Edits to a minibinder against Maricaulis phosphate acetyltransferase

Target, phosphate acetyltransferase from Maricaulis (possibly one domain of it): MTQPLAIGQSAITRRTFSPQDADALHTLTGAPLARDTVPEALINGLFSYLLGVDLPGEGTNYLKQETRFLAPAPLGDELTARIEITRLRADKHLVDLATTCVTKSGQIIAEGRALVLARDVAGAFANTA

Starting minibinder, 78 residues: MKIKKRLIKVLKKVIKALEKDKKKDEPEVKKYKKHLKHKLRFVKKKDLSEKKLKEILFRVIAEVFAFSEDIKPEILQN

Predicted complex (target, then binder):
Amino acid sequence: MTQPLAIGQSAITRRTFSPQDADALHTLTGAPLARDTVPEALINGLFSYLLGVDLPGEGTNYLKQETRFLAPAPLGDELTARIEITRLRADKHLVDLATTCVTKSGQIIAEGRALVLARDVAGAFANTA
Amino acid sequence: MKIKKRLIKVLKKVIKALEKDKKKDEPEVKKYKKHLKHKLRFVKKKDLSEKKLKEILFRVIAEVFAFSEDIKPEILQN
């Protein structure tokens, strides 16, 4: 049974990044490296993965993302990335989400927002005309 | 060089890599492959600015790294 999107729905993922991950991303993209720190792009990648796989999931098109990085994320630490629906505009097929990333100890690494288009997400908006 | 061609090539290579990894009948791999196929269709059909295309390419690379350890970085290059 497919459930429509609703404010308050959330999804999480947990990942630990190695120095090799950071180095590989830098080599491929030029993303900045900092000592013992997860590149910011990998944290945004966790949010993008959640958006495209879990919530809203398949069919999602990314429109905007704004992320404020509040502390360096340690390599080797388990990070928890979370997204939560904060607003729905069914007439425009728009979904606003809050994004957060914390360390295993609960230190806040990143806070932000995502705006996505869910026009192609099956069942996303119940009883839409 | 055209960024759109590079982005399409990267997306196709990642999708093929996911299809060839036989231990990847897992639901999460199937979902991610479908996500990438949708993104590929979107990129092929939309008339996107160079700035948008660069943004999408960067996010796809970072997203793949966040998803899988098995995909070699070399596949993601030109």
């Amino acid at each position: 049974m497919t459930q429509p999107l609703a404010i308050g729905q959330s999804a999480i993922t947990r990942r630990t990044f190695s120095p090799q991950d950071a180095d590989a991303l830098h080599t491929l993209t030029g993303a900045p490296l900092a000592r013992d720190t997860v590149p910011e792009a990998l944290i945004n990648g966790l949010f993008s993965y959640l958006l495209g796989v879990d919530l809203p999931g398949e069919g999602t098109n990314y429109l905007k993302q704004e992320t404020r990085f509040l502390a360096p994320a340690p390599l080797g630490d388990e990070l928890t990335a979370r997204i939560e629906i904060t607003r729905l505009r069914a007439d425009k097929h728009l979904v606003d989400l809050a994004t957060t990333c914390v360390t295993k100890s609960g230190q806040i690494i990143a806070e932000g927002r995502a705006l996505v288009l869910a026009r192609d997400v099956a069942g996303a908006f119940a009883n839409t005309a | 060089m055209k960024i759109k061609k590079r982005l399409i090539k990267v997306l196709k290579k990642v999708i093929k890599a996911l299809e060839k990894d036989k231990k990847k009948d897992e639901p999460e791999v199937k979902k991610y492959k479908k996500h990438l196929k949708h993104k590929l269709r979107f990129v092929k059909k939309k008339d996107l600015s160079e700035k948008k295309l660069k943004e999408i390419l960067f996010r796809v690379i970072a997203e793949v790294f966040a998803f899988s350890e098995d995909i070699k970085p070399e596949i993601l290059q030109n």

The site included a largely hydrophobic patch (target A24, L25, L28, T29 and L42), a helical face (target G45, L46, S48, Y49 and V53), and a loop and strand around target G59 and N61. The binder met it mainly with its second and third helices. All structures and binding changes described here were computed, and none was measured. Each round edited the best design so far, called the reference, and was compared with it.

Round 1 made A62G in the third helix, where alanine lay against target A41. With this edit, the binder was predicted to bind about as strongly. Glycine only grazed target A41, L42 and G45, suggesting that the methyl group had contributed little. The edit was not kept.

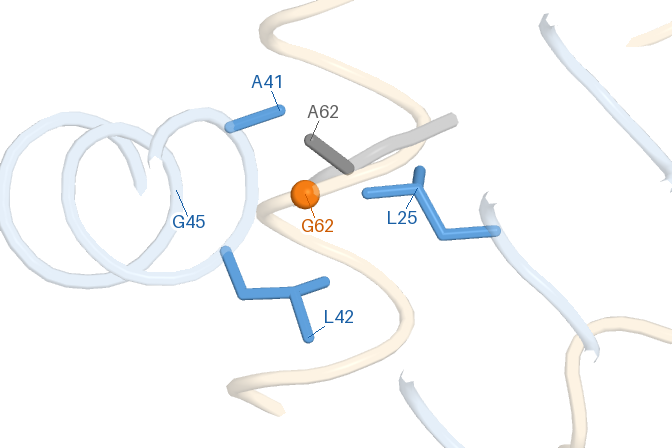
A62G is shown with the old side chain in gray, the new residue in orange, and target L25, A41, L42 and G45 in blue. Each close-up shows one of several predicted models, with close polar atoms joined by dashes; the text follows the consensus of the predictions, so the two can differ.

Round 2 made E28P in the second helix, where glutamate brushed target Y49 and V53. Following the edit, the modelled complex was about equally stable, and the reference stood. Proline kept only a faint contact with target Y49, so the glutamate had probably added little.

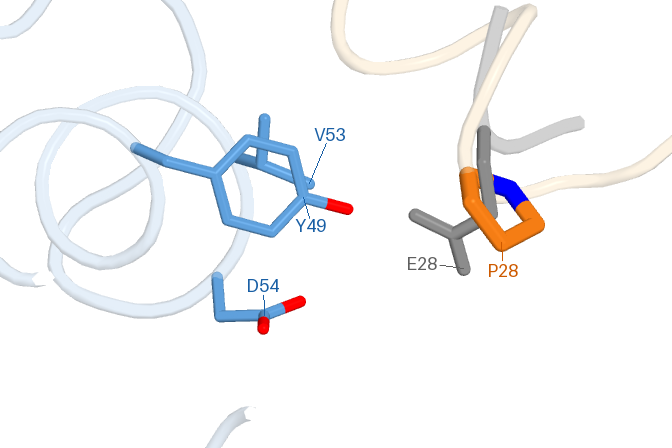
E28P is shown beside target Y49, V53 and D54.

Round 3, F42V, replaced a second-helix ring that rested on target N61. Bearing valine, the binder had essentially unchanged predicted affinity. The shorter side chain hardly reached target N61, implying that the ring was dispensable. The reference was retained.

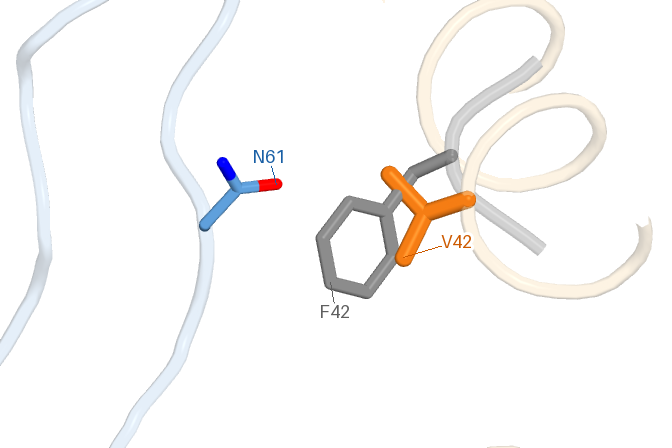
F42V is shown beside target N61.

Round 4 made A66I in the third helix. Alanine sat against target G45 and L46, with its backbone hydrogen-bonded to target R15. So edited, the binder was expected to bind less strongly and was set aside. Isoleucine kept those contacts and added target F17 and Y49, but binder A62 lost contact with target A41. The added bulk may have unseated the helix.

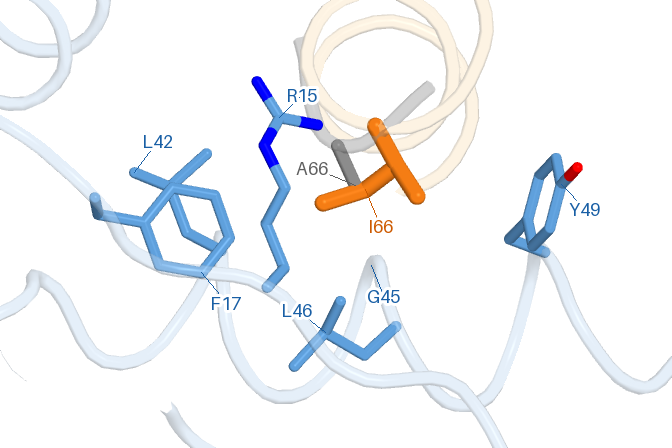
A66I is shown among target R15, F17, G45, L46 and Y49.

Round 5 combined E63S/S68Y. Binder E63, in the third helix, hydrogen-bonded to target S48 and lay against Y49, while binder S68, in the following loop, had no steady partner. After these edits, the computed complex was less stable, and neither was kept. Serine bonded to the backbone of target G45, and tyrosine to target Y49. Either the missing glutamate or the added ring could have been responsible.

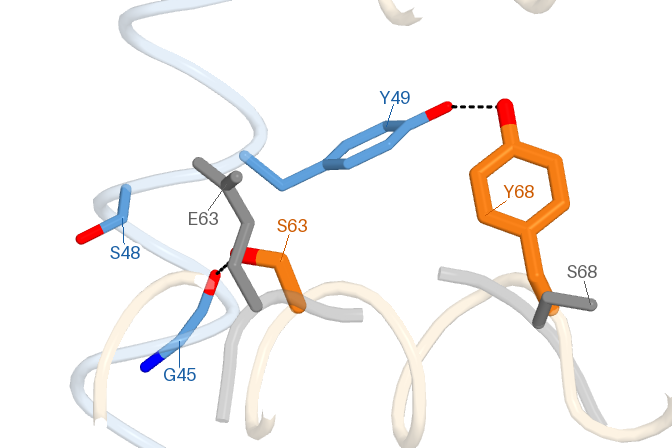
E63S/S68Y is shown with target G45, S48 and Y49.

Round 6, E28W, changed the glutamate that lightly touched target Y49 and V53. Carrying tryptophan, the binder was predicted to bind far less strongly and was discarded. It could not be placed reliably on the target, so no contacts explained the loss, although the large ring may not have fitted.

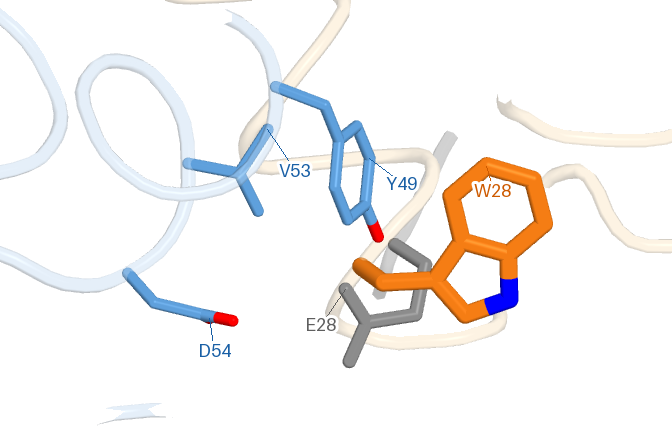
E28W is shown near target Y49, V53 and D54.

Round 7, A66F, replaced the alanine facing target G45 and L46. With this edit, predicted binding was weaker, and alanine stayed. The ring added packing against target R15, F17 and Y49, yet binder A62 again lost target A41. As with isoleucine, extra contacts apparently did not offset crowding near the target helix.

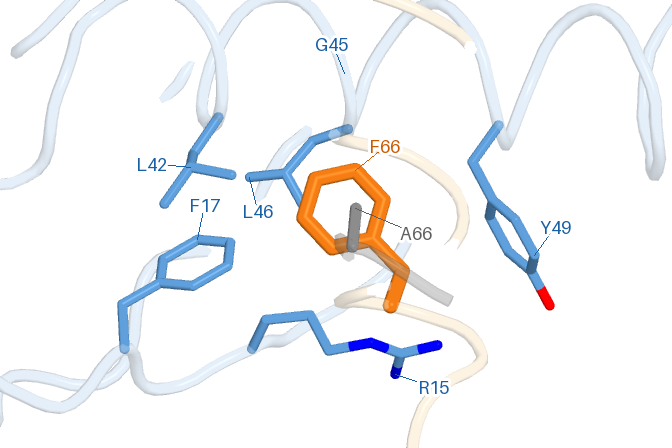
A66F is shown among target R15, F17, G45, L46 and Y49.

Round 8, F67A, removed a third-helix ring that leaned on target Y49. Following the edit, the modelled complex was more stable, and this design became the reference. Alanine still touched target Y49, binder A66 now reached it too, and binder F65 gained target D21. The smaller residue probably let the end of the helix settle closer.

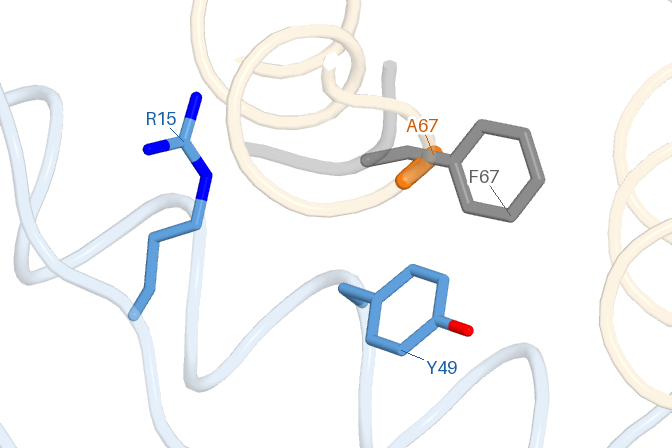
F67A is shown beside target R15 and Y49.

Round 9 made F58L in the third helix, where phenylalanine contacted target T29 and A41. Bearing leucine, the binder was predicted to bind with similar strength, and the reference stood. Leucine retained both partners, suggesting that they did not require an aromatic ring.

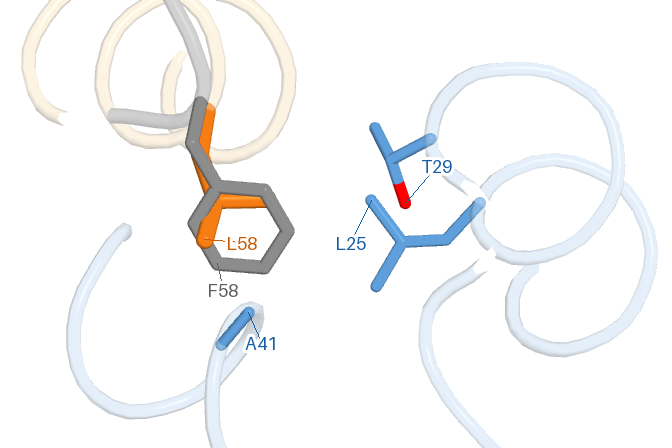
F58L is shown with target L25, T29 and A41.

Round 10, R59D, reversed the charge of a third-helix residue lying against target S48 and Y62. So edited, the binder was expected to bind about as strongly and was not adopted. Aspartate formed a hydrogen bond to target S48 while binder E63 lost its own, an exchange that may have balanced out.

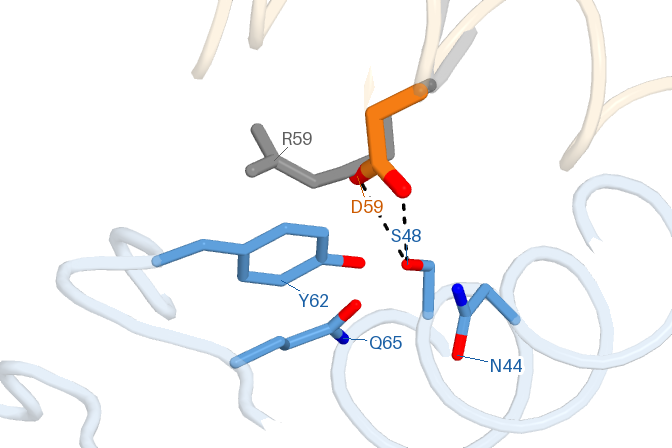
R59D is shown among target N44, S48, Y62 and Q65.

Round 11 made L76F in the binder's terminal loop, where leucine touched target L28. Afterwards, the computed complex was about equally stable, and leucine stayed. Phenylalanine met the same residue, so either hydrophobic side chain seemed adequate.

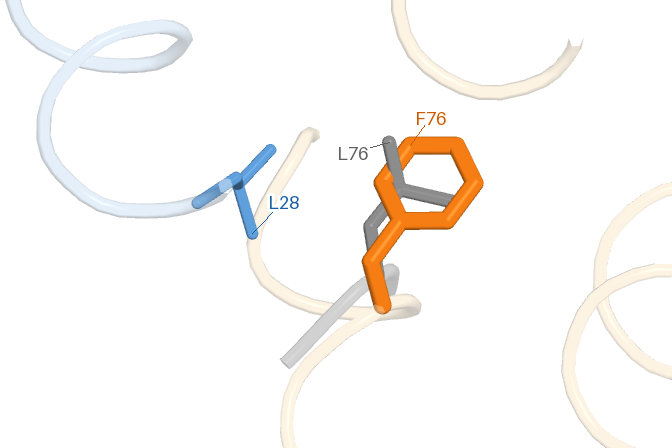
L76F is shown beside target L28.

Round 12, E63M, replaced the glutamate that bonded to target S48 and rested on Y49. Carrying methionine, the binder had much lower predicted affinity and was discarded. Methionine contacted target S48, Y49 and Y62 but made no hydrogen bond, suggesting that this spot favored the carboxylate. Binder R59 gained a bond to target S48, so simply providing that serine with a partner was apparently not enough.

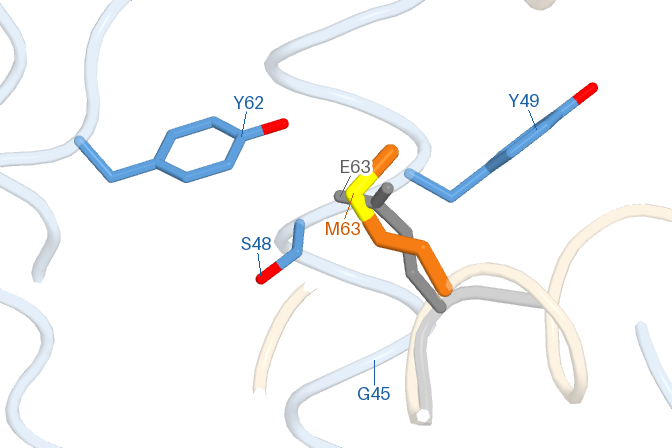
E63M is shown among target G45, S48, Y49 and Y62.

Round 13, A67Y, put a ring where alanine touched target Y49. With this edit, the binder was predicted to bind far less strongly, and alanine was retained. Tyrosine also touched target Y49, but binder A66 lost that contact and binder I61 lost target L28. Together with F67A, this suggested that a large side chain here hindered the seating of the helix.

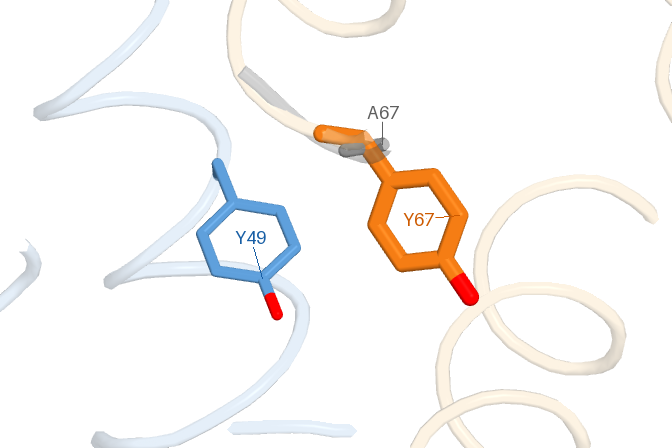
A67Y is shown beside target Y49.

Round 14, E28Q, neutralized the glutamate that skimmed target Y49 and V53. Following the edit, the modelled complex was more stable, and E28Q/F67A became the reference. Glutamine hydrogen-bonded to target D54. Its amide can donate a bond to a carboxylate, which glutamate would repel. Since proline had removed the charge without benefit, the new bond was the likelier cause.

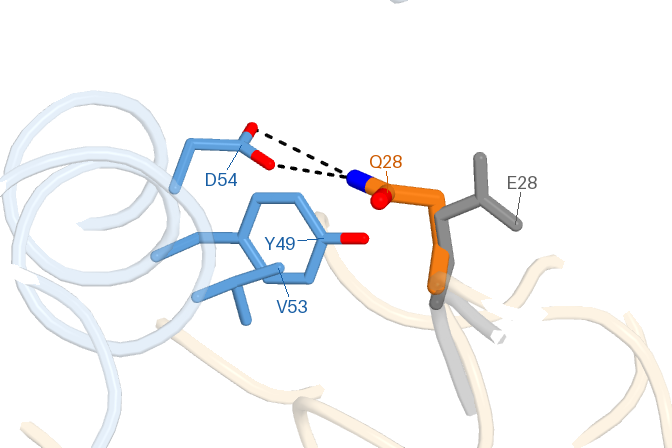
E28Q is shown with target Y49, V53 and D54.

Round 15, S68W, enlarged a loop residue that only just reached target R15. Bearing tryptophan, the binder was expected to bind less strongly and was set aside. The ring lay against target Y49, while binder A66 lost that residue and binder F65 lost target D21. Both contacts had appeared with F67A, so the ring may have disturbed that fit.

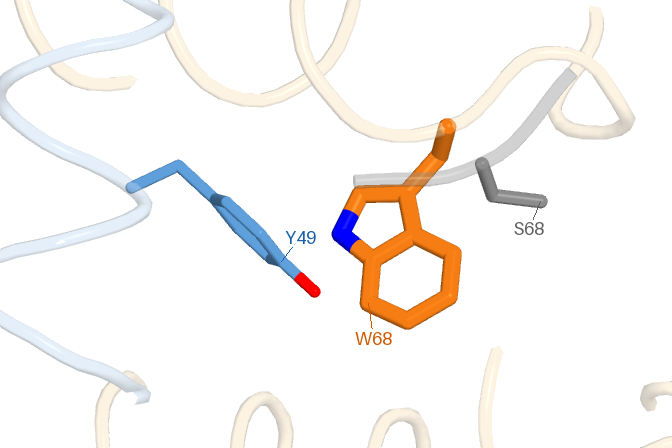
S68W is shown beside target Y49.

Round 16 combined H38W/F58N. Binder H38, in the second helix, hydrogen-bonded to target D120 and the backbone of G59, and binder F58 contacted target T29 and A41. With both edits, predicted binding was stronger, and the pair joined the reference. Tryptophan spread over target G59, T60, N61 and D120, keeping the D120 bond, and binder H35 took over the bond to target G59. Asparagine touched only target T29. The indole, broad but still a hydrogen-bond donor, plausibly suited this loop, although neither edit was tested alone.

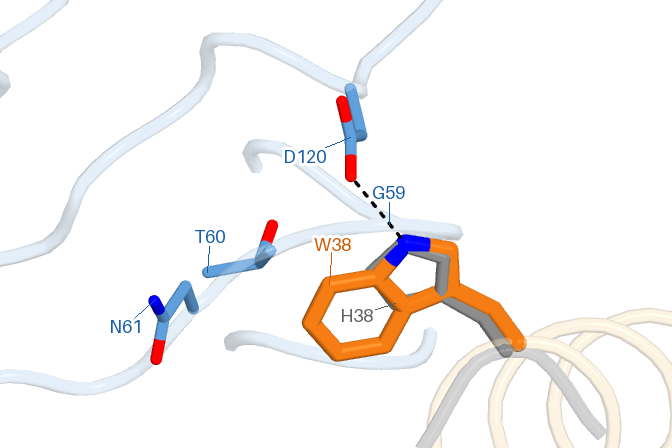
H38W is shown with target G59, T60, N61 and D120.

Round 17 paired E63K/Q77L. The glutamate bonded to target S48 and touched Y49, and the glutamine, in the terminal loop, lay on target L28. After these edits, the computed complex was less stable, and both were dropped. Lysine stayed against target S48 and Y49 without the bond, while leucine contacted target T27 and L28. A cost from losing the glutamate would fit E63M, but the two effects were not separated.

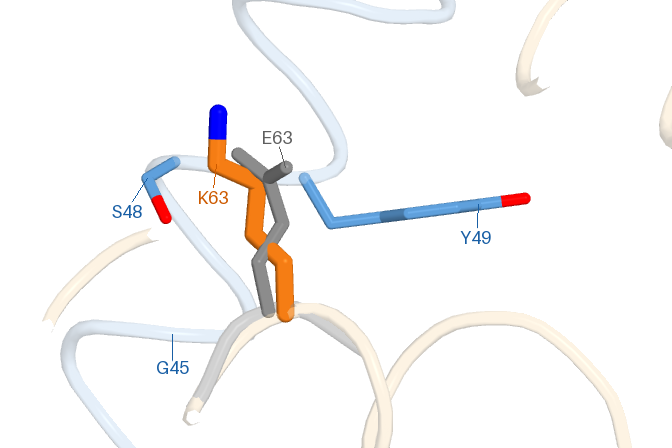
E63K is shown with target G45, S48 and Y49.

Round 18 made K34M in the second helix, where lysine lay alongside target E58. Carrying methionine, the binder had about the same predicted affinity, and the reference stood. The contact persisted, implying that the opposite charges had mattered little.

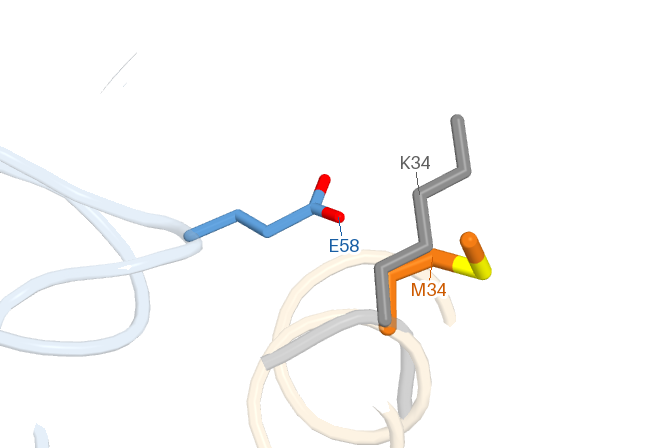
K34M is shown beside target E58.

Round 19 combined F42Q/R59N. The phenylalanine rested on target N61, and the arginine on target S48 and Y62. So edited, the binder was expected to bind about as strongly, and neither edit was kept. Glutamine grazed target D120 and asparagine hydrogen-bonded to target S48. Both positions appeared tolerant, as they had with F42V and R59D.

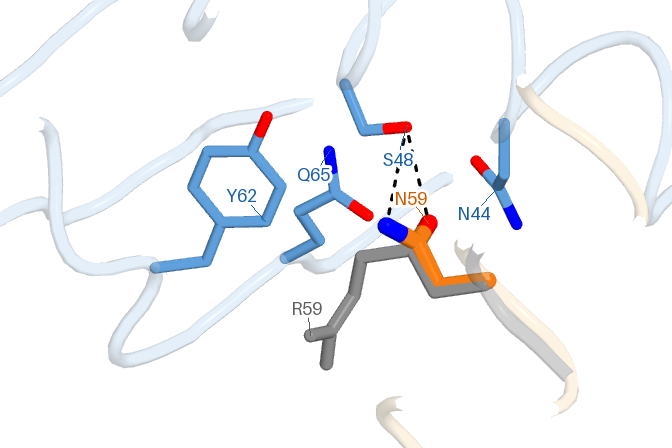
R59N is shown among target N44, S48, Y62 and Q65.

The best design carried E28Q/H38W/F58N/F67A. It was predicted to bind far more strongly than the starting binder, and its interface was modelled with confidence.

Final sequence: MKIKKRLIKVLKKVIKALEKDKKKDEPQVKKYKKHLKWKLRFVKKKDLSEKKLKEILNRVIAEVFAASEDIKPEILQN

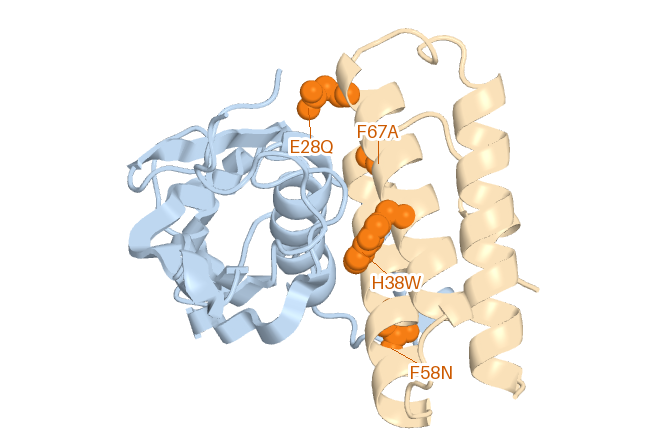
The final complex is shown with the target in pale blue, the binder in pale orange, and the side chains of E28Q/H38W/F58N/F67A as orange spheres.

Overall, the predictions favored a closely seated third helix, with glutamate at binder position 63 bonding to target S48 and small alanines at binder positions 66 and 67 against target L46 and Y49. Binder F65 covered the hydrophobic patch together with binder I61, although neither was varied. On the second helix, they favored a neutral hydrogen-bond donor at position 28, facing target D54. They also favored tryptophan at binder position 38, against target G59 to N61 and D120, though it was tested only alongside asparagine at binder position 58. Binder positions 34, 42, 58, 59, 62 and 76 tolerated the replacements tried. The predictions argued against replacing binder E63, placing tryptophan at position 28, or adding bulk at positions 66 to 68, near target Y49, even when the larger side chain made more contacts.